User: The target is a class II aldolase/adducin family protein from Pseudomonadota.

Target sequence: TALSVVTAPENTVRQRVSAEEWEVRVKLAAASRLAALFRWTDHIYTHFSARVPGPDEHFLINAFGLLFDEITASNLVKVDVDGTIIDDPLGLGINQAGYVIHSAIHRARHDLKAVLH

Starting minibinder: QSVSEAELAAMAAAFRRYLREGPTDDDKREMRARLRRLSPDARQRVFTVLWEVLEEEGPYPRQ

The predicted pose of the binder on its target:
């Protein structure tokens, strides 16, 4: 798969999110690339999520249908704890069924900043 | 298969090197074999270690 063909719109997500959120986006994208290199998970039903710093219970998760080597800091979807979409740069949505377990983990374990399931 | 604290520490060191220098083909082959044998819970523990390494190293220029 070609990483370069799956990008956010020309208006940069970096410009509209906090510096702290952007750092999490970069880390999650880096983790996704290593996961792809190591074949940690090669299946579109496996998901990463990471907690967004700040007072809101917001989380970043891979967009529906993207492979781990297609994920970038800009194309992650931001959701609330219930899976309601807050910001979806490519408009792809999330796998709501896949997010259920991430939601439960994030509710139970505030010390886990990032989850792979 | 489970993963020990000693193995997690070795993986943290490996992740720091991979982020700095990139993994070699041997590194990829070895890590792929190891992860394939781990239980889902052990894979999450390894992922948490990777996340901790990413937090200590700060933003990366190419990511």
């Amino acid at each position: 798969t070609a990483l370069s063909v799956v990008t956010a719109p020309e208006n940069t997500v970096r410009q509209r999110v906090s510096a702290e959120e952007w750092e999490v986006r970069v880390k999650l994208a880096a983790a996704s690339r290593l996961a792809a290199l190591f074949r940690w998970t090669d299946h579109i039903y496996t998901h990463f999520s990471a907690r967004v710093p700040g007072p809101d219970e917001h989380f970043l998760i891979n967009a529906f249908g993207l492979l781990f080597d297609e994920i970038t800091a800009s194309n992650l979807v931001k959701v609330d704890v219930d899976g309601t979409i807050i910001d979806d740069p490519l408009g792809l949505g999330i796998n709501q069924a896949g997010y259920v377990i991430h939601s439960a983990i994030h509710r139970a374990r505030h010390d886990l900043k990032a989850v792979l399931h | 298969q489970s993963v020990s604290e000693a193995e997690l520490a070795a993986m943290a060191a490996a992740f720091r090197r991979y982020l700095r220098e990139g993994p070699t083909d041997d590194d990829k082959r070895e890590m792929r074999a190891r992860l394939r044998r781990l239980s889902p819970d052990a894979r999450q523990r390894v992922f948490t270690v990777l996340w901790e390494v990413l937090e200590e190293e700060g933003p990366y220029p190419r990511q």

The structures and binding outcomes here are all computational predictions, and none has been measured experimentally.

What happens with K to H at position 28, V to F at 46 and E to M at 55 in the binder?

Model: Binder K28 and V46 rest on the target's F38 and W40, respectively, while E55 touches its K27 and forms a salt bridge with its K113. The mutant ranks far worse, with no reliable pose. Crowding at W40 or losing the charge pair could be responsible.

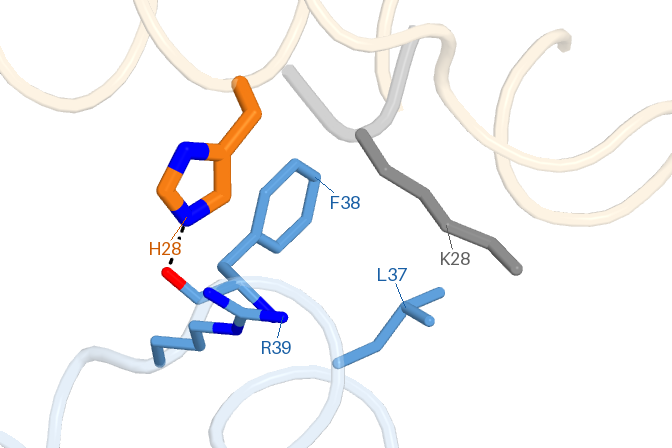
K to H at position 28 near target L37, F38 and R39, with old side chains gray, new ones orange and target residues blue. In every panel, a dashed line is a polar contact in that particular model; a bond that most other predictions lack is treated as absent in the text.

User: What about F to L at position 47, L to F at 54 and P to A at 59?

Model: Binder F47 contacts the target's A31, W40 and A114 to L116, L54 meets its K27 and A31, and P59 grazes its E23. These swaps are predicted to improve binding, and the mutant becomes the current lead. L47 trades target A31 and W40 for F48, F54 adds A30 and L34, and A59 makes no steady contact. Binder R43 also gains a hydrogen bond to the target's W40 backbone. Leucine may fit the strands better while the ring covers more helix, though neither is isolated.

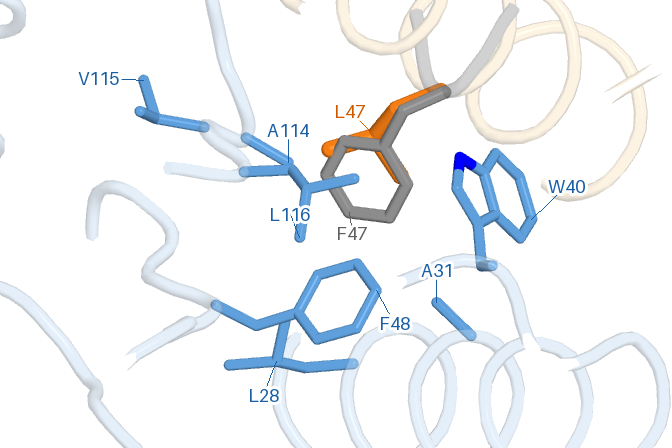
F to L at position 47 among target A31, W40, F48 and A114 to L116.

User: And K to I at position 28 with T to D at 48?

Model: Binder K28 now lies against the target's L37 and F38, and T48 brushes its L112. The ranking is essentially unchanged, so the current lead stays. I28 keeps the same partners, and D48 only skims target L112 and A114. Position 28 seems to need nonpolar surface more than charge.

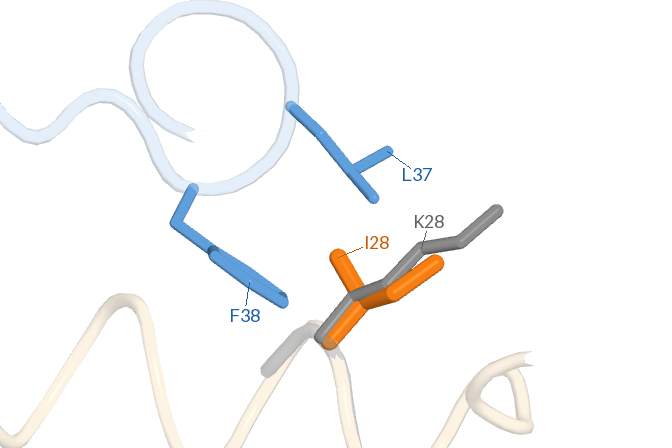
K to I at position 28 beside target L37 and F38.

User: How do L to V at position 35 and Q to W at 44 fare?

Model: Binder L35 packs against the target's W40, and Q44 hydrogen-bonds to its backbone at A114 and L116. The pair is predicted to impair binding severely, and no dependable pose emerges. Tryptophan cannot both donate and accept hydrogen bonds as glutamine's amide does, and valine may fall short of W40.

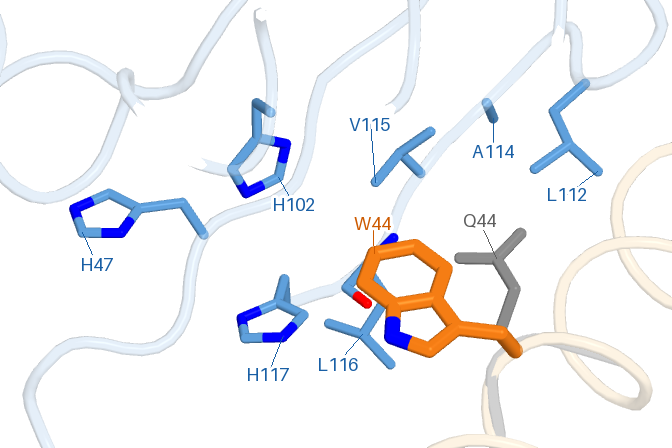
Q to W at position 44, overlaid on the earlier pose near target A114 to L116.

User: What about V to M at position 46, L to V at 50 and W to E at 51?

Model: Binder V46 touches the target's W40, L50 its A31, L34 and W40, and W51 its V24, K27, L28, A50, K113 and A114. This mutant ranks much worse and cannot be placed confidently. Putting a charge where a large ring fills a mostly nonpolar pocket is a likely cause.

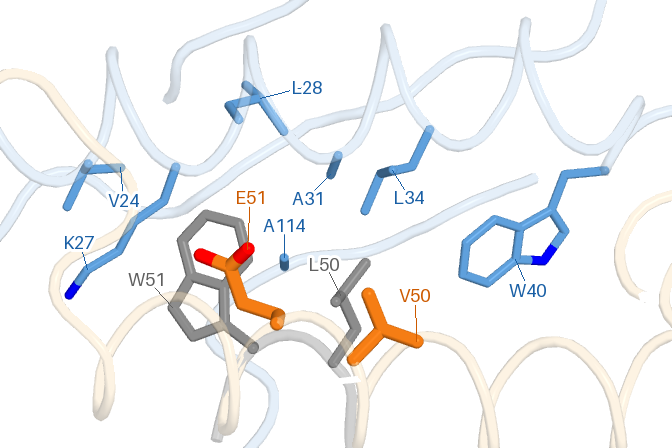
W to E at position 51 and L to V at 50, overlaid on the earlier pose near target V24, L28, A31 and W40.

User: Take Q to Y at position 44, L to F at 47, F to Y at 54 and E to V at 55.

Model: Binder Q44 bonds to the target's backbone, L47 contacts its F48 and A114 to L116, F54 lies along its helix, and E55 pairs with its K113. Predicted binding is greatly impaired, with no trustworthy pose. The starting design accommodates F47, so suspicion falls more on the lost amide, lost salt bridge or added hydroxyl at 54.

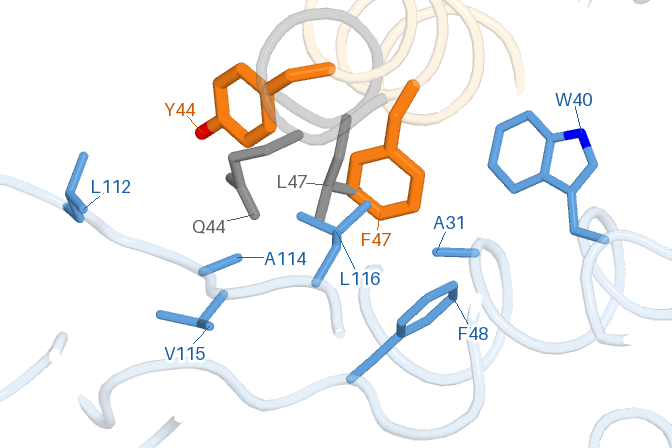
L to F at position 47 and Q to Y at 44 near target F48 and A114 to L116.

User: And P to I at position 23, K to I at 28, A to R at 33 and R to L at 62?

Model: Binder P23 only grazes the target's L37 and F38, K28 packs against both, and A33 and R62 have no steady partner. The mutant ranks better and takes over as the current lead. I23 packs against both residues, I28 keeps only L37, and R33 and L62 remain free. Binder L35 gains target F38, while F15 loses W40. Fuller nonpolar coverage by I23 is a plausible reason, since I28 brought no gain in its earlier pairing.

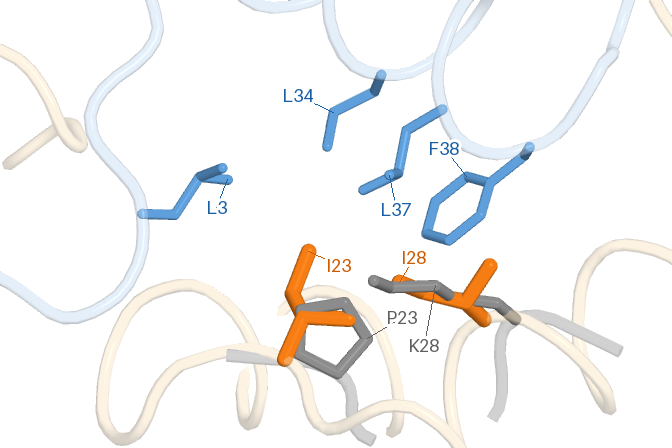
P to I at position 23 and K to I at 28 near target L34, L37 and F38.

User: What about E to L at position 21, M to Y at 31, R to D at 32 and V to T at 46?

Model: Binder E21 has no steady contact, M31 touches the target's F38, and V46 its W40. R32 bonds to the target's L37 backbone and lies against F38 and R39. The ranking is far worse, and the pose is unresolved. Aspartate might seem to suit target R39, but it cannot donate arginine's hydrogen bond. The other swaps may also contribute.

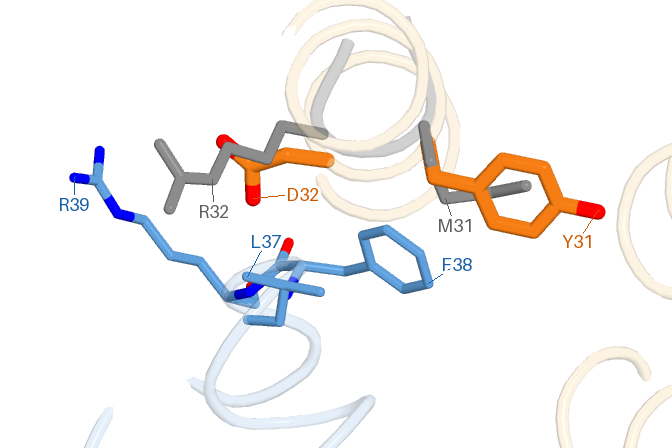
R to D at position 32 and M to Y at 31, overlaid on the earlier pose near target L37 to R39.

User: How about L to V at position 47, F to Y at 54 and Y to D at 60?

Model: Binder L47 sits against the target's strands, F54 against its K27, A30 and A31, and Y60 against its V26 and K27. The swaps are predicted to impair binding sharply, leaving no credible pose. Valine may be too short, and tyrosine's hydroxyl may lack a partner.

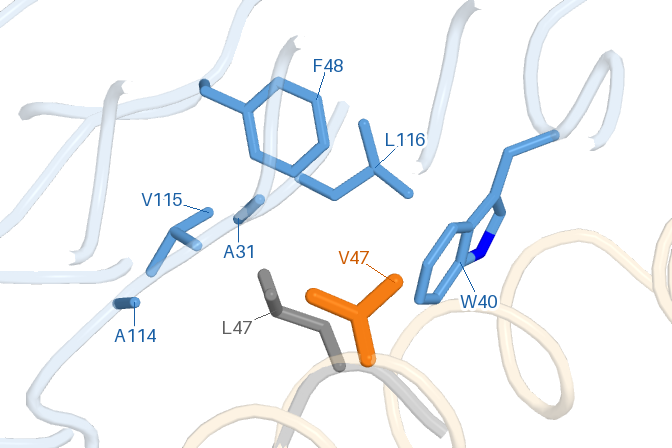
L to V at position 47, overlaid on the earlier pose near target F48 and A114 to L116.

User: Consider F to N at position 15, L to M at 35, R to K at 43 and L to Y at 47.

Model: Binder F15 brushes the target's F38, L35 contacts its F38 and W40, R43 packs and bonds at W40, and L47 meets its strands. This mutant ranks much worse, without a convincing pose. Tyrosine may bury a hydroxyl in a nonpolar site, and lysine offers less flat surface to W40 than arginine.

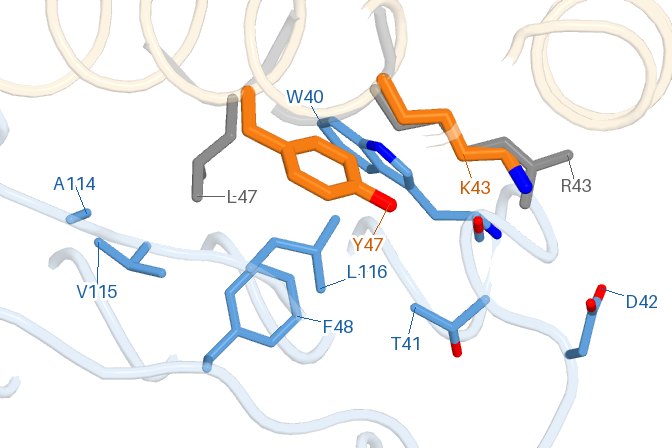
L to Y at position 47 and R to K at 43, overlaid on the earlier pose near target W40, F48 and V115.

User: And E to Q at position 21, M to L at 31, L to N at 47 and L to Y at 50?

Model: Binder E21 is free, M31 touches the target's F38, L47 its strands, and L50 its A31, L34 and W40. Together the swaps are predicted to impair binding heavily. The pose changes: Q21 grazes target V26, L31 meets L37, N47 moves to F38, and Y50 bonds to the A31 backbone beside L34 and F38. A polar 47 and bulky 50 probably fit the original site poorly.

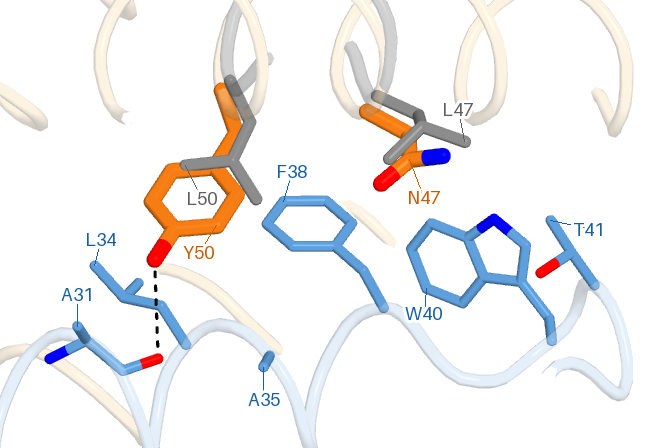
L to N at position 47 and L to Y at 50 near target A31, L34 and F38, with the old binder overlaid on the new pose.

User: What about I to P at position 23, L to F at 47, F to L at 54 and Y to E at 60?

Model: Binder I23 covers the target's L37 and F38, L47 its strands, F54 its K27, A30 and A31, and Y60 its V26 and K27. The mutant ranks worse. P23 only skims target L37, L54 loses A30, and E60 has no steady contact, although F47 adds A31 and W40. Three swaps restore starting residues, which probably undoes earlier gains.

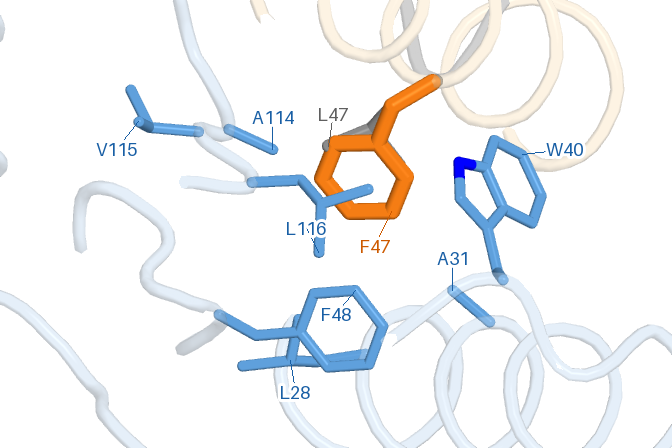
L to F at position 47 among target A31, W40, F48 and A114 to L116.

User: Take F to I at position 15, I to F at 23 and E to S at 55.

Model: Binder F15 grazes the target's F38, I23 contacts its L37 and F38, and E55 here forms salt bridges with its K27 and K113. This combination is predicted to impair binding. I15 loses contact, F23 adds target L34, and S55 has just a hydrogen bond to K27. Binder Y18 also leaves target F38. Those losses may outweigh the extra packing.

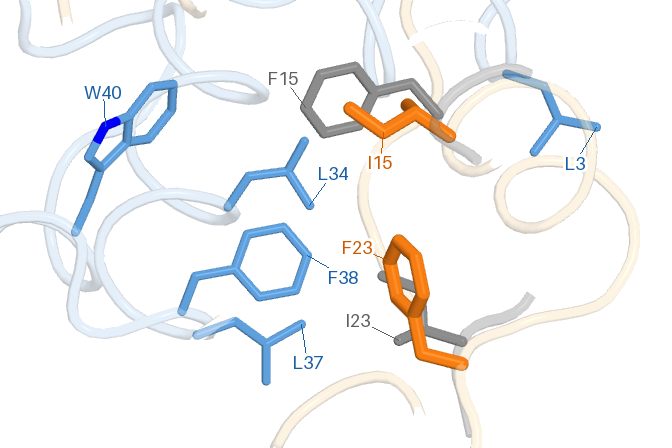
I to F at position 23 and F to I at 15 near target L34, L37 and F38.

User: How do F to V at position 54 and L to D at 62 do?

Model: Binder F54 spans the target's K27, A30 and A31, while L62 has no steady partner. The pair ranks far worse. V54 reaches only K27, and D62 remains free. Uncovering the target's alanines is the likelier cause.

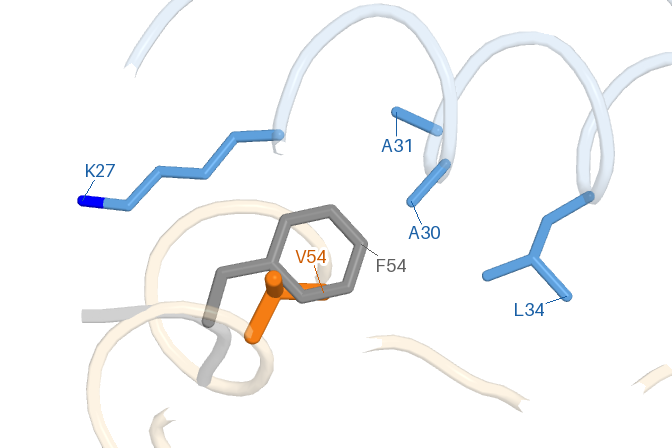
F to V at position 54 beside target K27, A30, A31 and L34.

User: And Y to Q at position 18 with R to M at 32?

Model: Both old binder residues touch the target's F38, and R32 also meets R39 and bonds to the L37 backbone. Predicted binding is badly impaired, and no pose is reliable. Methionine removes the like-charge pairing with target R39, but losing the hydrogen bond or the ring at 18 may cost more.

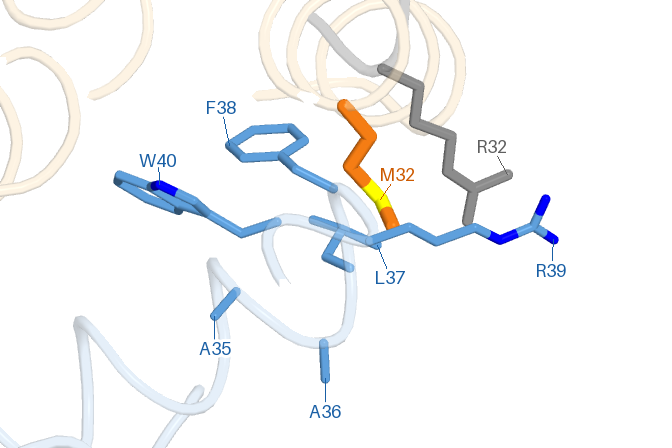
R to M at position 32, overlaid on the earlier pose near target L37 to R39.

User: What about I to F at position 28 and F to E at 54?

Model: Binder I28 touches the target's L37, and F54 its K27, A30 and A31. The mutant ranks much worse. In an altered pose, F28 meets target R33, L37 and D69, while E54 only brushes A31. A carboxylate probably suits the alanine patch poorly, despite the nearby lysine.

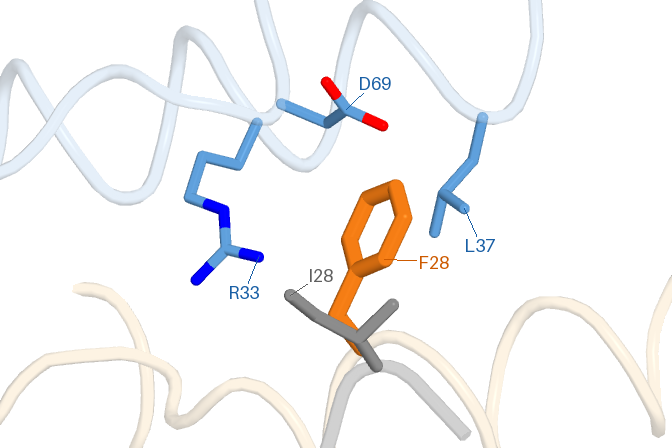
I to F at position 28 near target R33, L37 and D69, with the old binder overlaid on the new pose.

User: And Y to F at position 18 with Y to E at 60?

Model: Binder Y18 rests on the target's F38, and Y60 on its V26 and K27. These swaps are predicted to improve binding, making this the current lead. F18 keeps target F38, E60 keeps V26, and binder A59 gains V26 and K27. The tail may settle more closely, or shedding the hydroxyl at 18 may help; the contacts do not decide it.

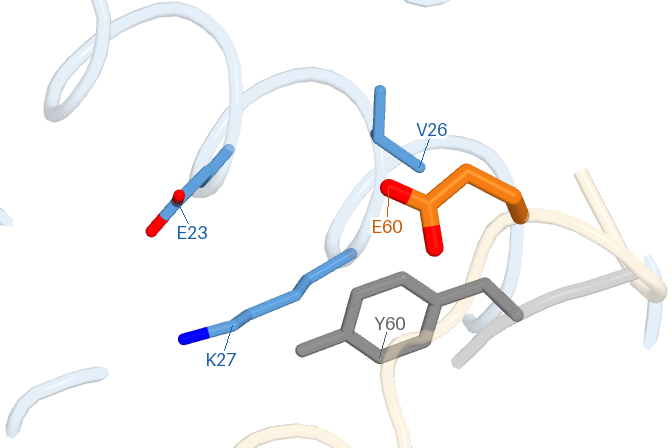
Y to E at position 60 near target E23, V26 and K27.

User: Which design is best overall, and what does this target want?

Model: That last mutant, which ranks far better than the start and has a confidently modeled interface. It carries F18, I23, I28, R33, L47, F54, A59, E60 and L62.

Final sequence: QSVSEAELAAMAAAFRRFLREGITDDDIREMRRRLRRLSPDARQRVLTVLWEVFEEEGAEPLQ

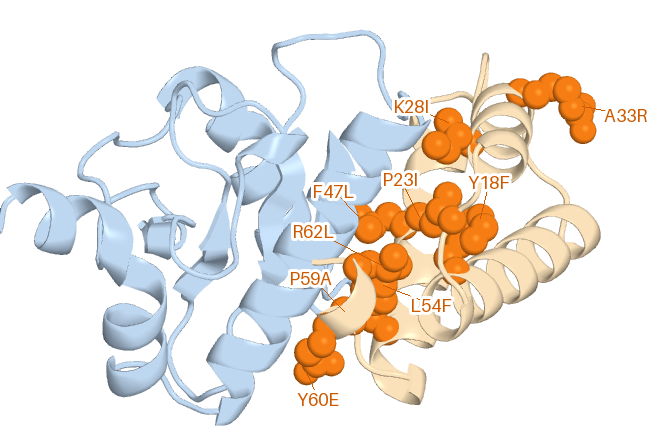
The final complex, with the target pale blue, the binder pale orange and side chains that differ from the start as orange spheres.

The predictions favor a nonpolar center on the binder's third helix: leucine at 47 against the target's strands, leucine at 50 by its A31, L34 and W40, tryptophan at 51 in the pocket by its V24 and L28, and phenylalanine at 54 over its A30 and A31. Binder F18, I23, I28, M31, L35 and V46 cover the target's L37, F38 and W40.

Around that center, they favor keeping binder R32, R43 and Q44 for hydrogen bonds to the target's backbone, and E55 for its K113. They disfavor polar or short side chains at 47 and 54, a charge at 51, and aromatic rings at 44 and 46. Every mutant combines swaps, so each single-position preference remains an inference.